A nanobody against an Actinomycetes HEAT repeat domain-containing protein

A tryptophan on one of the target's helices offers a broad aromatic surface to a binder, with a proline and a glycine just before it, glutamates further along and a histidine in a nearby loop. The target is a HEAT repeat domain-containing protein from Actinomycetes, possibly one domain of it, and the binder is a 125-residue nanobody. All structures and binding effects described here, however plausible, are computed and not measured.

Target sequence: MASKFERAMRLMRKHDPQLQEDGYHLLLPHAAEHLPELIDAYEAETEDPGLKGWLLELIEVARAEDS

Starting nanobody: QVQLQESGGGLVQAGGSLRLSCAASGGTSRIRTMGWFRQAPGKEREFVAASNLRLQEEYYADSVRGRFTISRDNAKNTVYLEMNSLKPEDTAVYYCAAMTLPGGFFDDPSFYGFWGQGTQVTVSS

Predicted structure:
């Protein structure tokens, strides 16, 4: 089983709102340390606009903590 | 809590147009996506359209693409569904829904936590 980031991404792709929320909250306290990965995933994603929504939220949290 | 109120439904002849409105109140800053669903008698509720505020994207069911337009007035916390070239199969109760989750599947009602009471649209042939 892969990194926390990879586990969170798998959960946020599930067709289940609670599982997606679980993935979001797994990563939320660590958003700043994963900012490069979050940006890469956001820019690479072309098929799942819902996942882009989760990623954008995490990116904004990470950027607020960096400033 | 978020409350939604639809208006604008009615009876219209095939080929006609209607504009539905959905006014949101209560905790509206939590809303990430507004959507429209519809339910005809004896059928399951189906996705019509959604507007994602943060991504500035709009989504449409294939059956309405090119005929329906979702739009928004942020000052009034109101979303609209402009329905053109209406067909008898568009006859349904139309529901407004709000999603407070930052993401999800915008065509799946289980991702929407708040719903209006519905407004009837009837398209006669």
């Amino acid at each position: 089983m892969a990194s926390k980031f990879e586990r969170a991404m798998r959960l946020m792709r599930k067709h289940d709102p609670q599982l997606q929320e679980d993935g979001y909250h797994l990563l939320l306290p660590h958003a700043a340390e994963h900012l490069p990965e979050l940006i890469d995933a956001y820019e690479a994603e072309t098929e799942d606009p819902g996942l882009k929504g989760w990623l954008l939220e995490l990116i904004e949290v990470a950027r607020a903590e960096d400033s | 809590q978020v409350q939604l109120q639809e208006s604008g439904g009615g009876l219209v002849q095939a080929g006609g147009s209607l504009r539905l409105s959905c006014a949101a109140s209560g905790g509206t800053s939590r809303i990430r996506t507004m959507g429209w669903f519809r339910q005809a008698p004896g059928k399951e509720r189906e996705f019509v359209a959604a507007s994602n505020l943060r991504l500035q994207e709009e989504y449409y069911a294939d059956s309405v693409r090119g005929r329906f337009t979702i739009s928004r007035d942020n000052a009034k916390n109101t979303v609209y569904l402009e329905m053109n070239s209406l067909k008898p199969e568009d006859t349904a109760v139309y529901y407004c829904a709000a999603m407070t989750l930052p993401g999800g599947f915008f065509d799946d009602p289980s991702f929407y936590g708040f719903w209006g009471q519905g407004t009837q649209v009837t398209v006669s042939s």

Numbering is sequential along each chain and follows no antibody scheme. At the start, the binder's Arg32 (CDR1) and Arg54 (CDR2) form salt bridges with target Glu57, and Arg54 also pairs with Glu60. CDR3 reaches across the target's Trp54, Pro49 and Gly50, and the stretch from His15 to Gln20. Every edit is made to the binder.

Trial 1. Valine in place of Leu101, in CDR3, gives a poorer predicted binder than the starting design. Leucine rests against target Trp54, whereas the variant cannot be placed reliably. The shorter valine may fail to reach the ring.

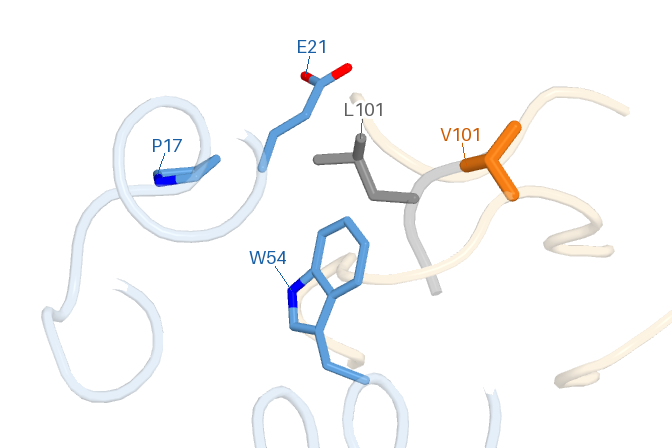
Valine in place of Leu101 near target Pro17, Glu21 and Trp54, with the old side chain gray, the new one orange and target residues blue. Each close-up shows one of several predicted models, with close polar atoms joined by dashes; only those that persist from model to model count as bonds in the text.

Trial 2. Tyrosine in place of Phe105, in CDR3, leaves predicted binding about the same. The ring still lies on target His15, and tyrosine adds hydrogen bonds to Asp48 and the Arg13 backbone. Binder Gly104 gains a backbone hydrogen bond with target Gly50, while binder Leu55 leaves target Tyr42. These changes bring no net gain, and the starting design stays.

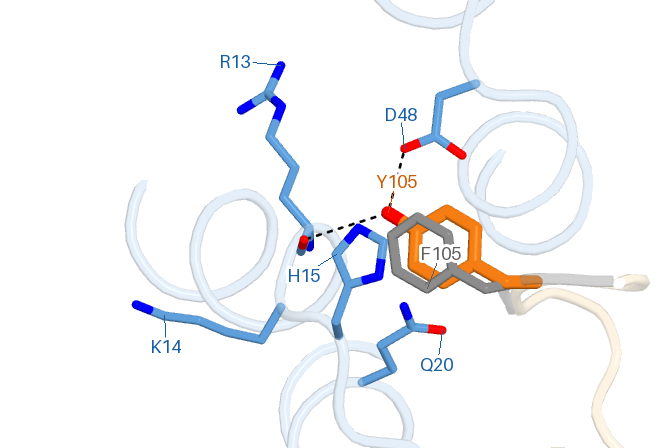
Tyrosine in place of Phe105, with target Arg13, His15 and Asp48.

Trial 3. With tyrosine in place of the binder's Glu57, in CDR2, the nanobody is a poorer predicted binder. The glutamate only grazes target Pro49, and the variant has no dependable pose, so contacts cannot explain the decline.

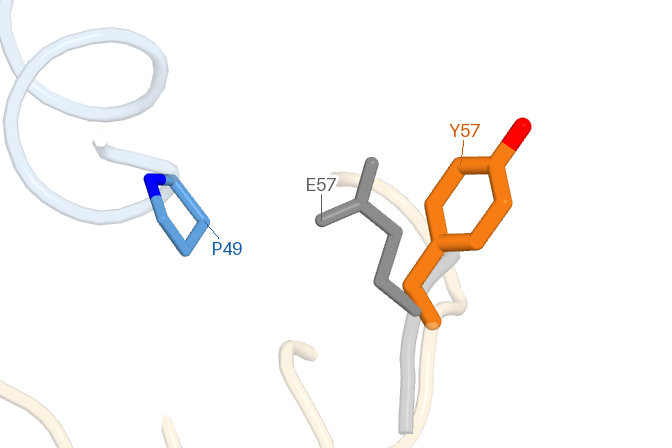
Tyrosine in place of binder Glu57 near target Pro49, with the variant laid onto the earlier design's pose.

Trial 4. Tyrosine in place of both Glu57 and Phe105 makes a far better predicted binder. Tyr57 packs against target Pro49, a favorable pairing of aromatic and proline rings. Tyr105 touches target Arg13 and His15 and hydrogen-bonds to the Arg13 backbone, while binder Leu55 trades target Tyr42 for Gly53. Neither edit helps alone, so the gain belongs to the pair, which perhaps settles the two loops together. Both are carried forward in the best design so far.

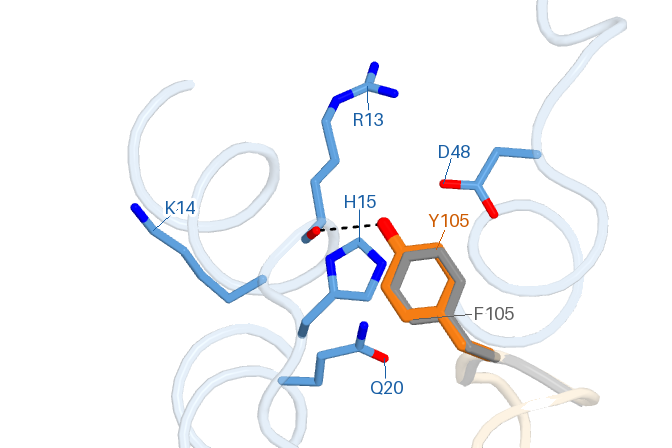
Tyrosine in place of Phe105, with target Arg13, His15 and Asp48.

Trial 5. Tyrosine in place of Phe106, in CDR3, yields a far poorer predicted binder. Phenylalanine covers target Pro49 and Gly50, but tyrosine keeps only Pro49, and binder Leu55 loses target Gly53. This tight, largely nonpolar spot seems to have no room for a hydroxyl.

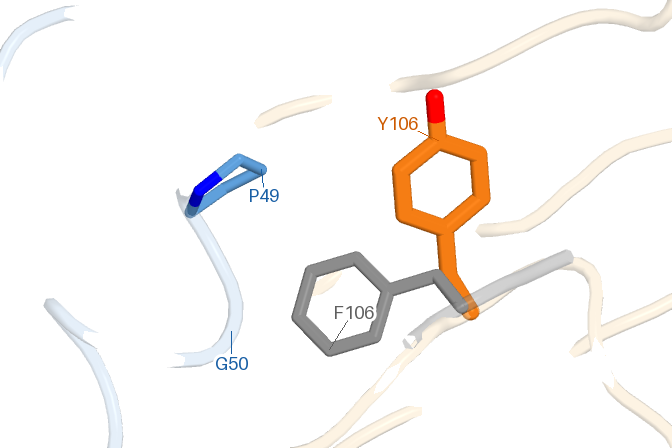
Tyrosine in place of Phe106, beside target Pro49 and Gly50.

Trial 6. Glutamate in place of Ser110, in CDR3, makes no appreciable difference to predicted binding. Serine brushes target Pro17 and the longer glutamate lies against it, but this contact appears to matter little. Serine stays.

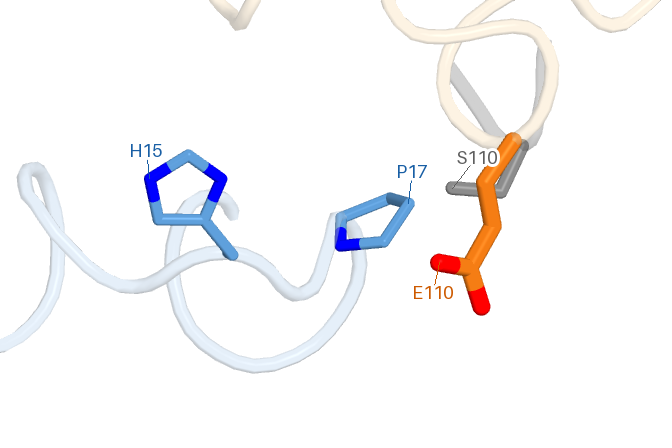
Glutamate in place of Ser110, near target His15 and Pro17.

Trial 7. Tyrosine in place of Phe111, in CDR3, produces a better predicted binder. The ring keeps its contacts with target His15, Pro17 and Gln20, and tyrosine adds hydrogen bonds to Gln20 and the Asp16 backbone. Binder Asp108 also regains a hydrogen bond to His15 seen in the starting design. Here the hydroxyl has polar partners within reach, which probably explains the gain. The edit is kept.

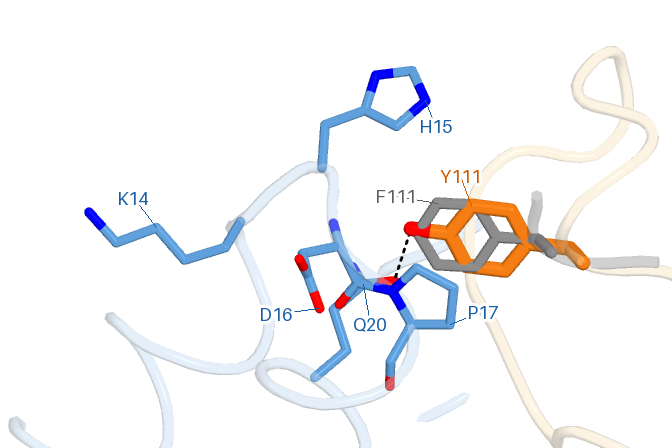
Tyrosine in place of Phe111, with target His15, Asp16, Pro17 and Gln20.

Trial 8. Leucine in place of Tyr59, in CDR2, gives a better predicted binder. Tyr59 touches target Pro49 in the starting design, but by this stage neither it nor leucine holds a lasting contact with the target. The contacts therefore leave the gain unexplained. This variant becomes the best design so far.

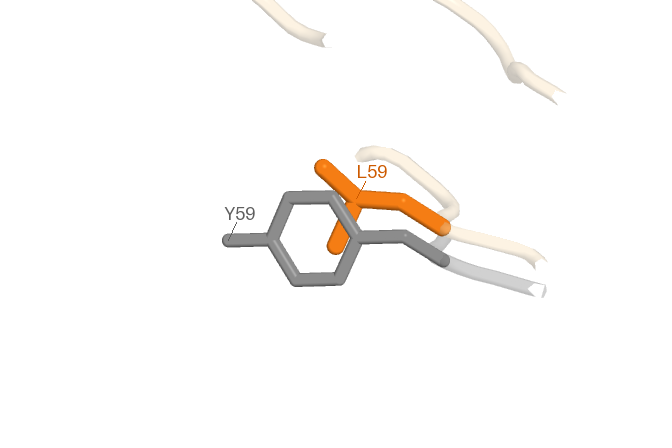
Leucine in place of Tyr59, with no target residue close enough to be drawn.

Trial 9. Isoleucine in place of Pro102 and glycine in place of Tyr105 together make a far poorer predicted binder. Pro102, in CDR3, nestles against target Tyr24, Trp54 and Glu57, and Tyr105 against His15. The variant finds no convincing pose. Losing a rigid proline and an aromatic ring could loosen the loop, though the two effects cannot be separated.

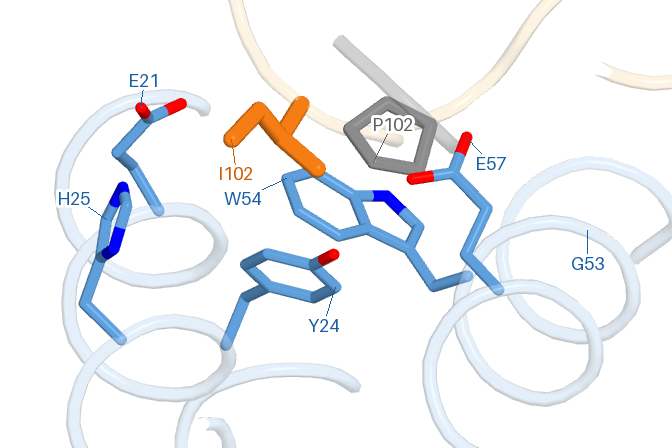
Isoleucine in place of Pro102, with target Tyr24, Trp54 and Glu57.

Trial 10. Arginine in place of Pro102, with tyrosine in place of Phe106, results in a far poorer predicted binder. The original residues sit on the target's Trp54 and Pro49 patches respectively, and the variant's placement is uncertain. Tyr106 is already damaging alone in trial 5, so arginine's share is unknown.

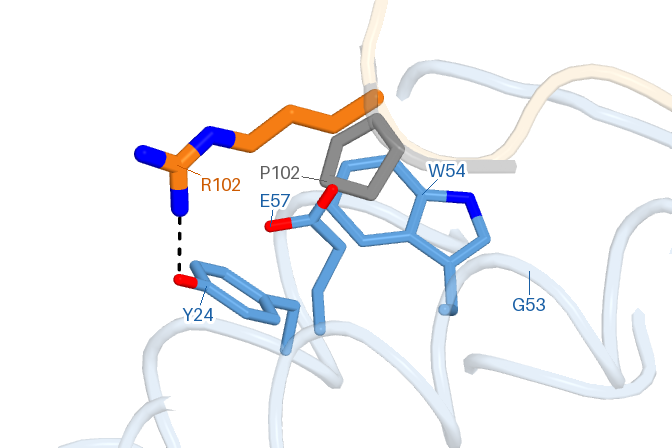
Arginine in place of Pro102, with target Tyr24, Trp54 and Glu57.

Trial 11. Phenylalanine in place of Tyr105 leaves predicted binding essentially level. Either ring lies on target His15, and the tyrosine no longer bonds to Arg13 at this stage. Although part of the successful pair in trial 4, the hydroxyl seems dispensable in this background. Tyr105 is retained.

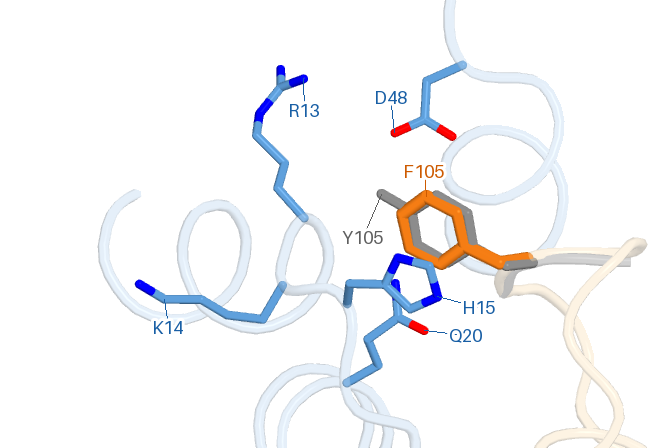
Phenylalanine in place of Tyr105, with target Arg13, His15 and Asp48.

Trial 12. Phenylalanine in place of Tyr111 makes a poorer predicted binder. The ring remains seated, but the hydrogen bonds to target Asp16 and Gln20 disappear, as do those from binder Gly104 to target Gly50 and binder Asp108 to target His15. A new contact between binder Tyr105 and target Arg13 does not compensate. Mirroring trial 7, this suggests that the hydroxyl helps anchor CDR3.

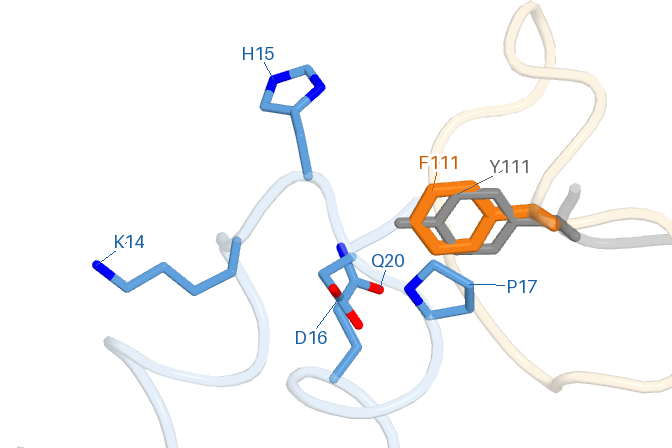
Phenylalanine in place of Tyr111, with target His15, Asp16, Pro17 and Gln20.

Trial 13. With tryptophan in place of Phe106, the design is a poorer predicted binder. Like tyrosine, tryptophan holds target Pro49 but loses Gly50. Both larger rings appear to fit this spot less closely than phenylalanine.

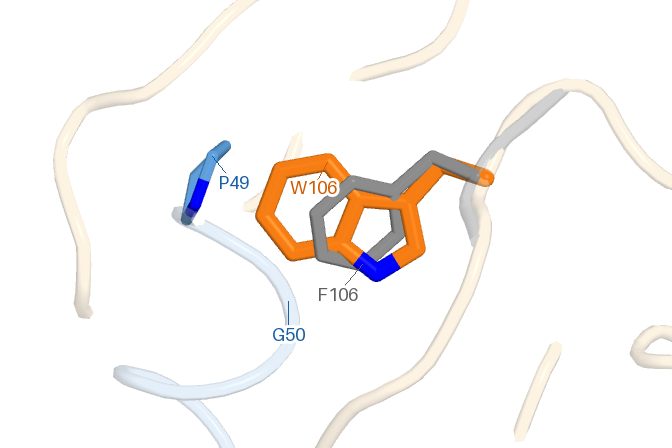
Tryptophan in place of Phe106, beside target Pro49 and Gly50.

Trial 14. Arginine in place of Tyr57, combined with tyrosine in place of Phe106, gives a far poorer predicted binder. Both original rings lean on target Pro49, and no trustworthy pose emerges once they are changed. Tyr106 could account for the loss, so arginine cannot be judged separately.

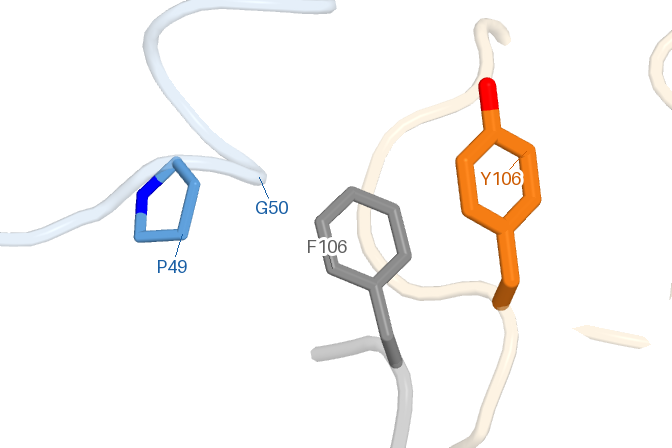
Tyrosine in place of Phe106, near target Pro49 and Gly50.

Trial 15. Valine in place of Gly104, in CDR3, yields a far poorer predicted binder. Glycine comes close enough to target Gly50 for a backbone-to-backbone hydrogen bond, whereas the variant cannot be positioned with confidence. A branched side chain probably blocks that approach or distorts the turn.

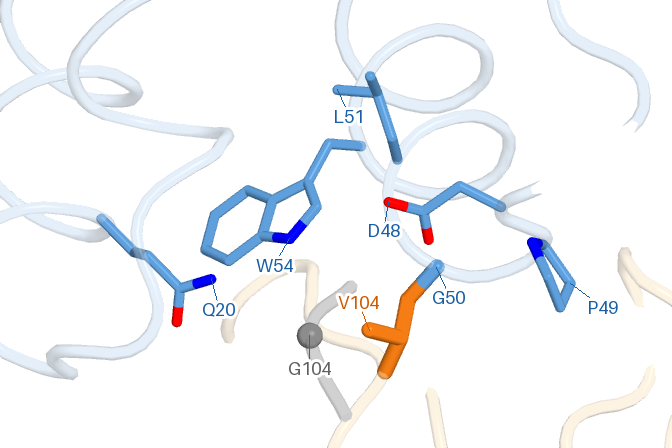
Valine in place of Gly104, with target Gln20, Pro49, Gly50 and Trp54.

Trial 16. Arginine in place of Gly103 and aspartate in place of Tyr111 produce a far poorer predicted binder. Gly103, in CDR3, skims target Gly50, Gly53 and Trp54, while Tyr111 supplies packing and hydrogen bonds around Gln20. The variant lacks a reliable pose. Crowding by arginine and loss of the ring are both plausible causes, and neither is isolated.

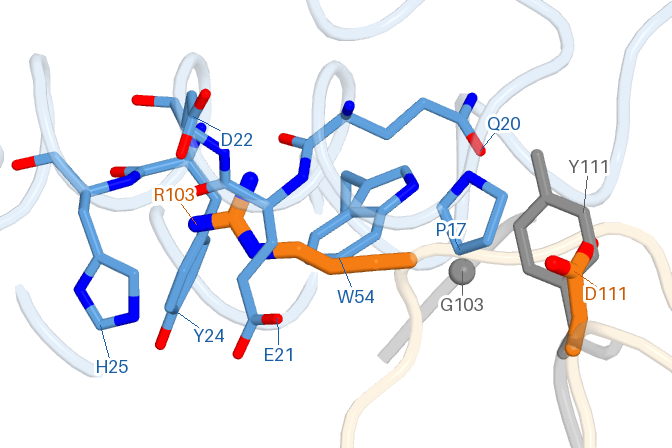
Arginine in place of Gly103 and aspartate in place of Tyr111, laid onto the earlier design's pose near target Pro17, Gln20, Glu21 and Trp54.

Trial 17. Isoleucine in place of Tyr111 makes a far poorer predicted binder. It keeps none of tyrosine's contacts steadily, and the hydrogen bonds made by binder Gly104 and Asp108 lapse too. The loss exceeds that with phenylalanine, suggesting that the ring matters as well as the hydroxyl.

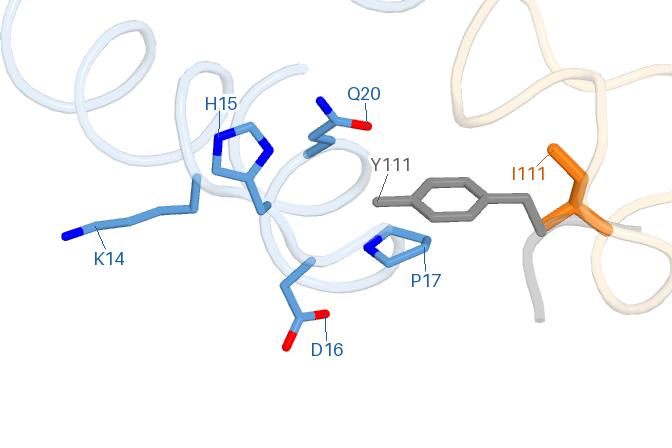
Isoleucine in place of Tyr111, with target His15, Asp16, Pro17 and Gln20.

Trial 18. Alanine in place of Ser110 leaves predicted binding about unchanged. Both residues merely brush target Pro17, consistent with a tolerant position at the rim of the interface. Serine stays.

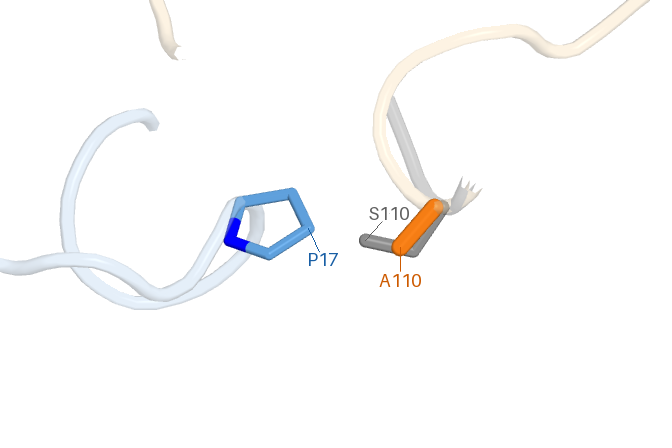
Alanine in place of Ser110, near target Pro17.

The best design overall is that of trial 8, with tyrosine in place of Glu57, Phe105 and Phe111, and leucine in place of Tyr59. It is a far better predicted binder than the starting design, and its interface is modelled with confidence.

Final nanobody: QVQLQESGGGLVQAGGSLRLSCAASGGTSRIRTMGWFRQAPGKEREFVAASNLRLQYELYADSVRGRFTISRDNAKNTVYLEMNSLKPEDTAVYYCAAMTLPGGYFDDPSYYGFWGQGTQVTVSS

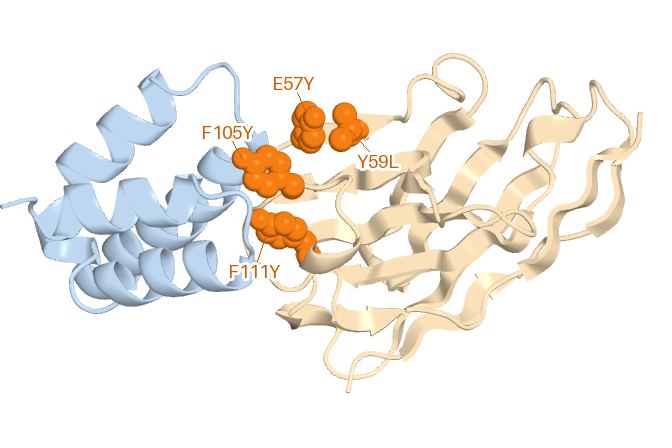
The final complex, with the target pale blue, the binder pale orange and the side chains that differ from the start as orange spheres.

Against this target, the predictions favor a closely fitted CDR3. Binder Leu101 and Pro102 cover target Trp54, and Gly104 lets the backbone bond to target Gly50. Position 106 prefers phenylalanine over target Pro49 and Gly50. Position 111 prefers tyrosine, whose ring packs against target His15 and Pro17 and whose hydroxyl can reach Asp16 and Gln20. Either phenylalanine or tyrosine at 105 serves target His15 in the final design.

Outside CDR3, the predictions favor tyrosine at binder position 57 against target Pro49, though its benefit first appears only alongside Tyr105, and leucine at 59 for reasons unknown. Binder Arg32 and Arg54 retain their salt bridges to the target's glutamates but are not tested by any edit. Position 110 tolerates serine, alanine or glutamate. The changes to avoid are a shorter side chain at 101, bulk at 104, a larger ring at 106 and loss of the hydroxyl or ring at 111. Replacing Pro102 or Gly103 also looks risky, although that evidence comes only from paired edits.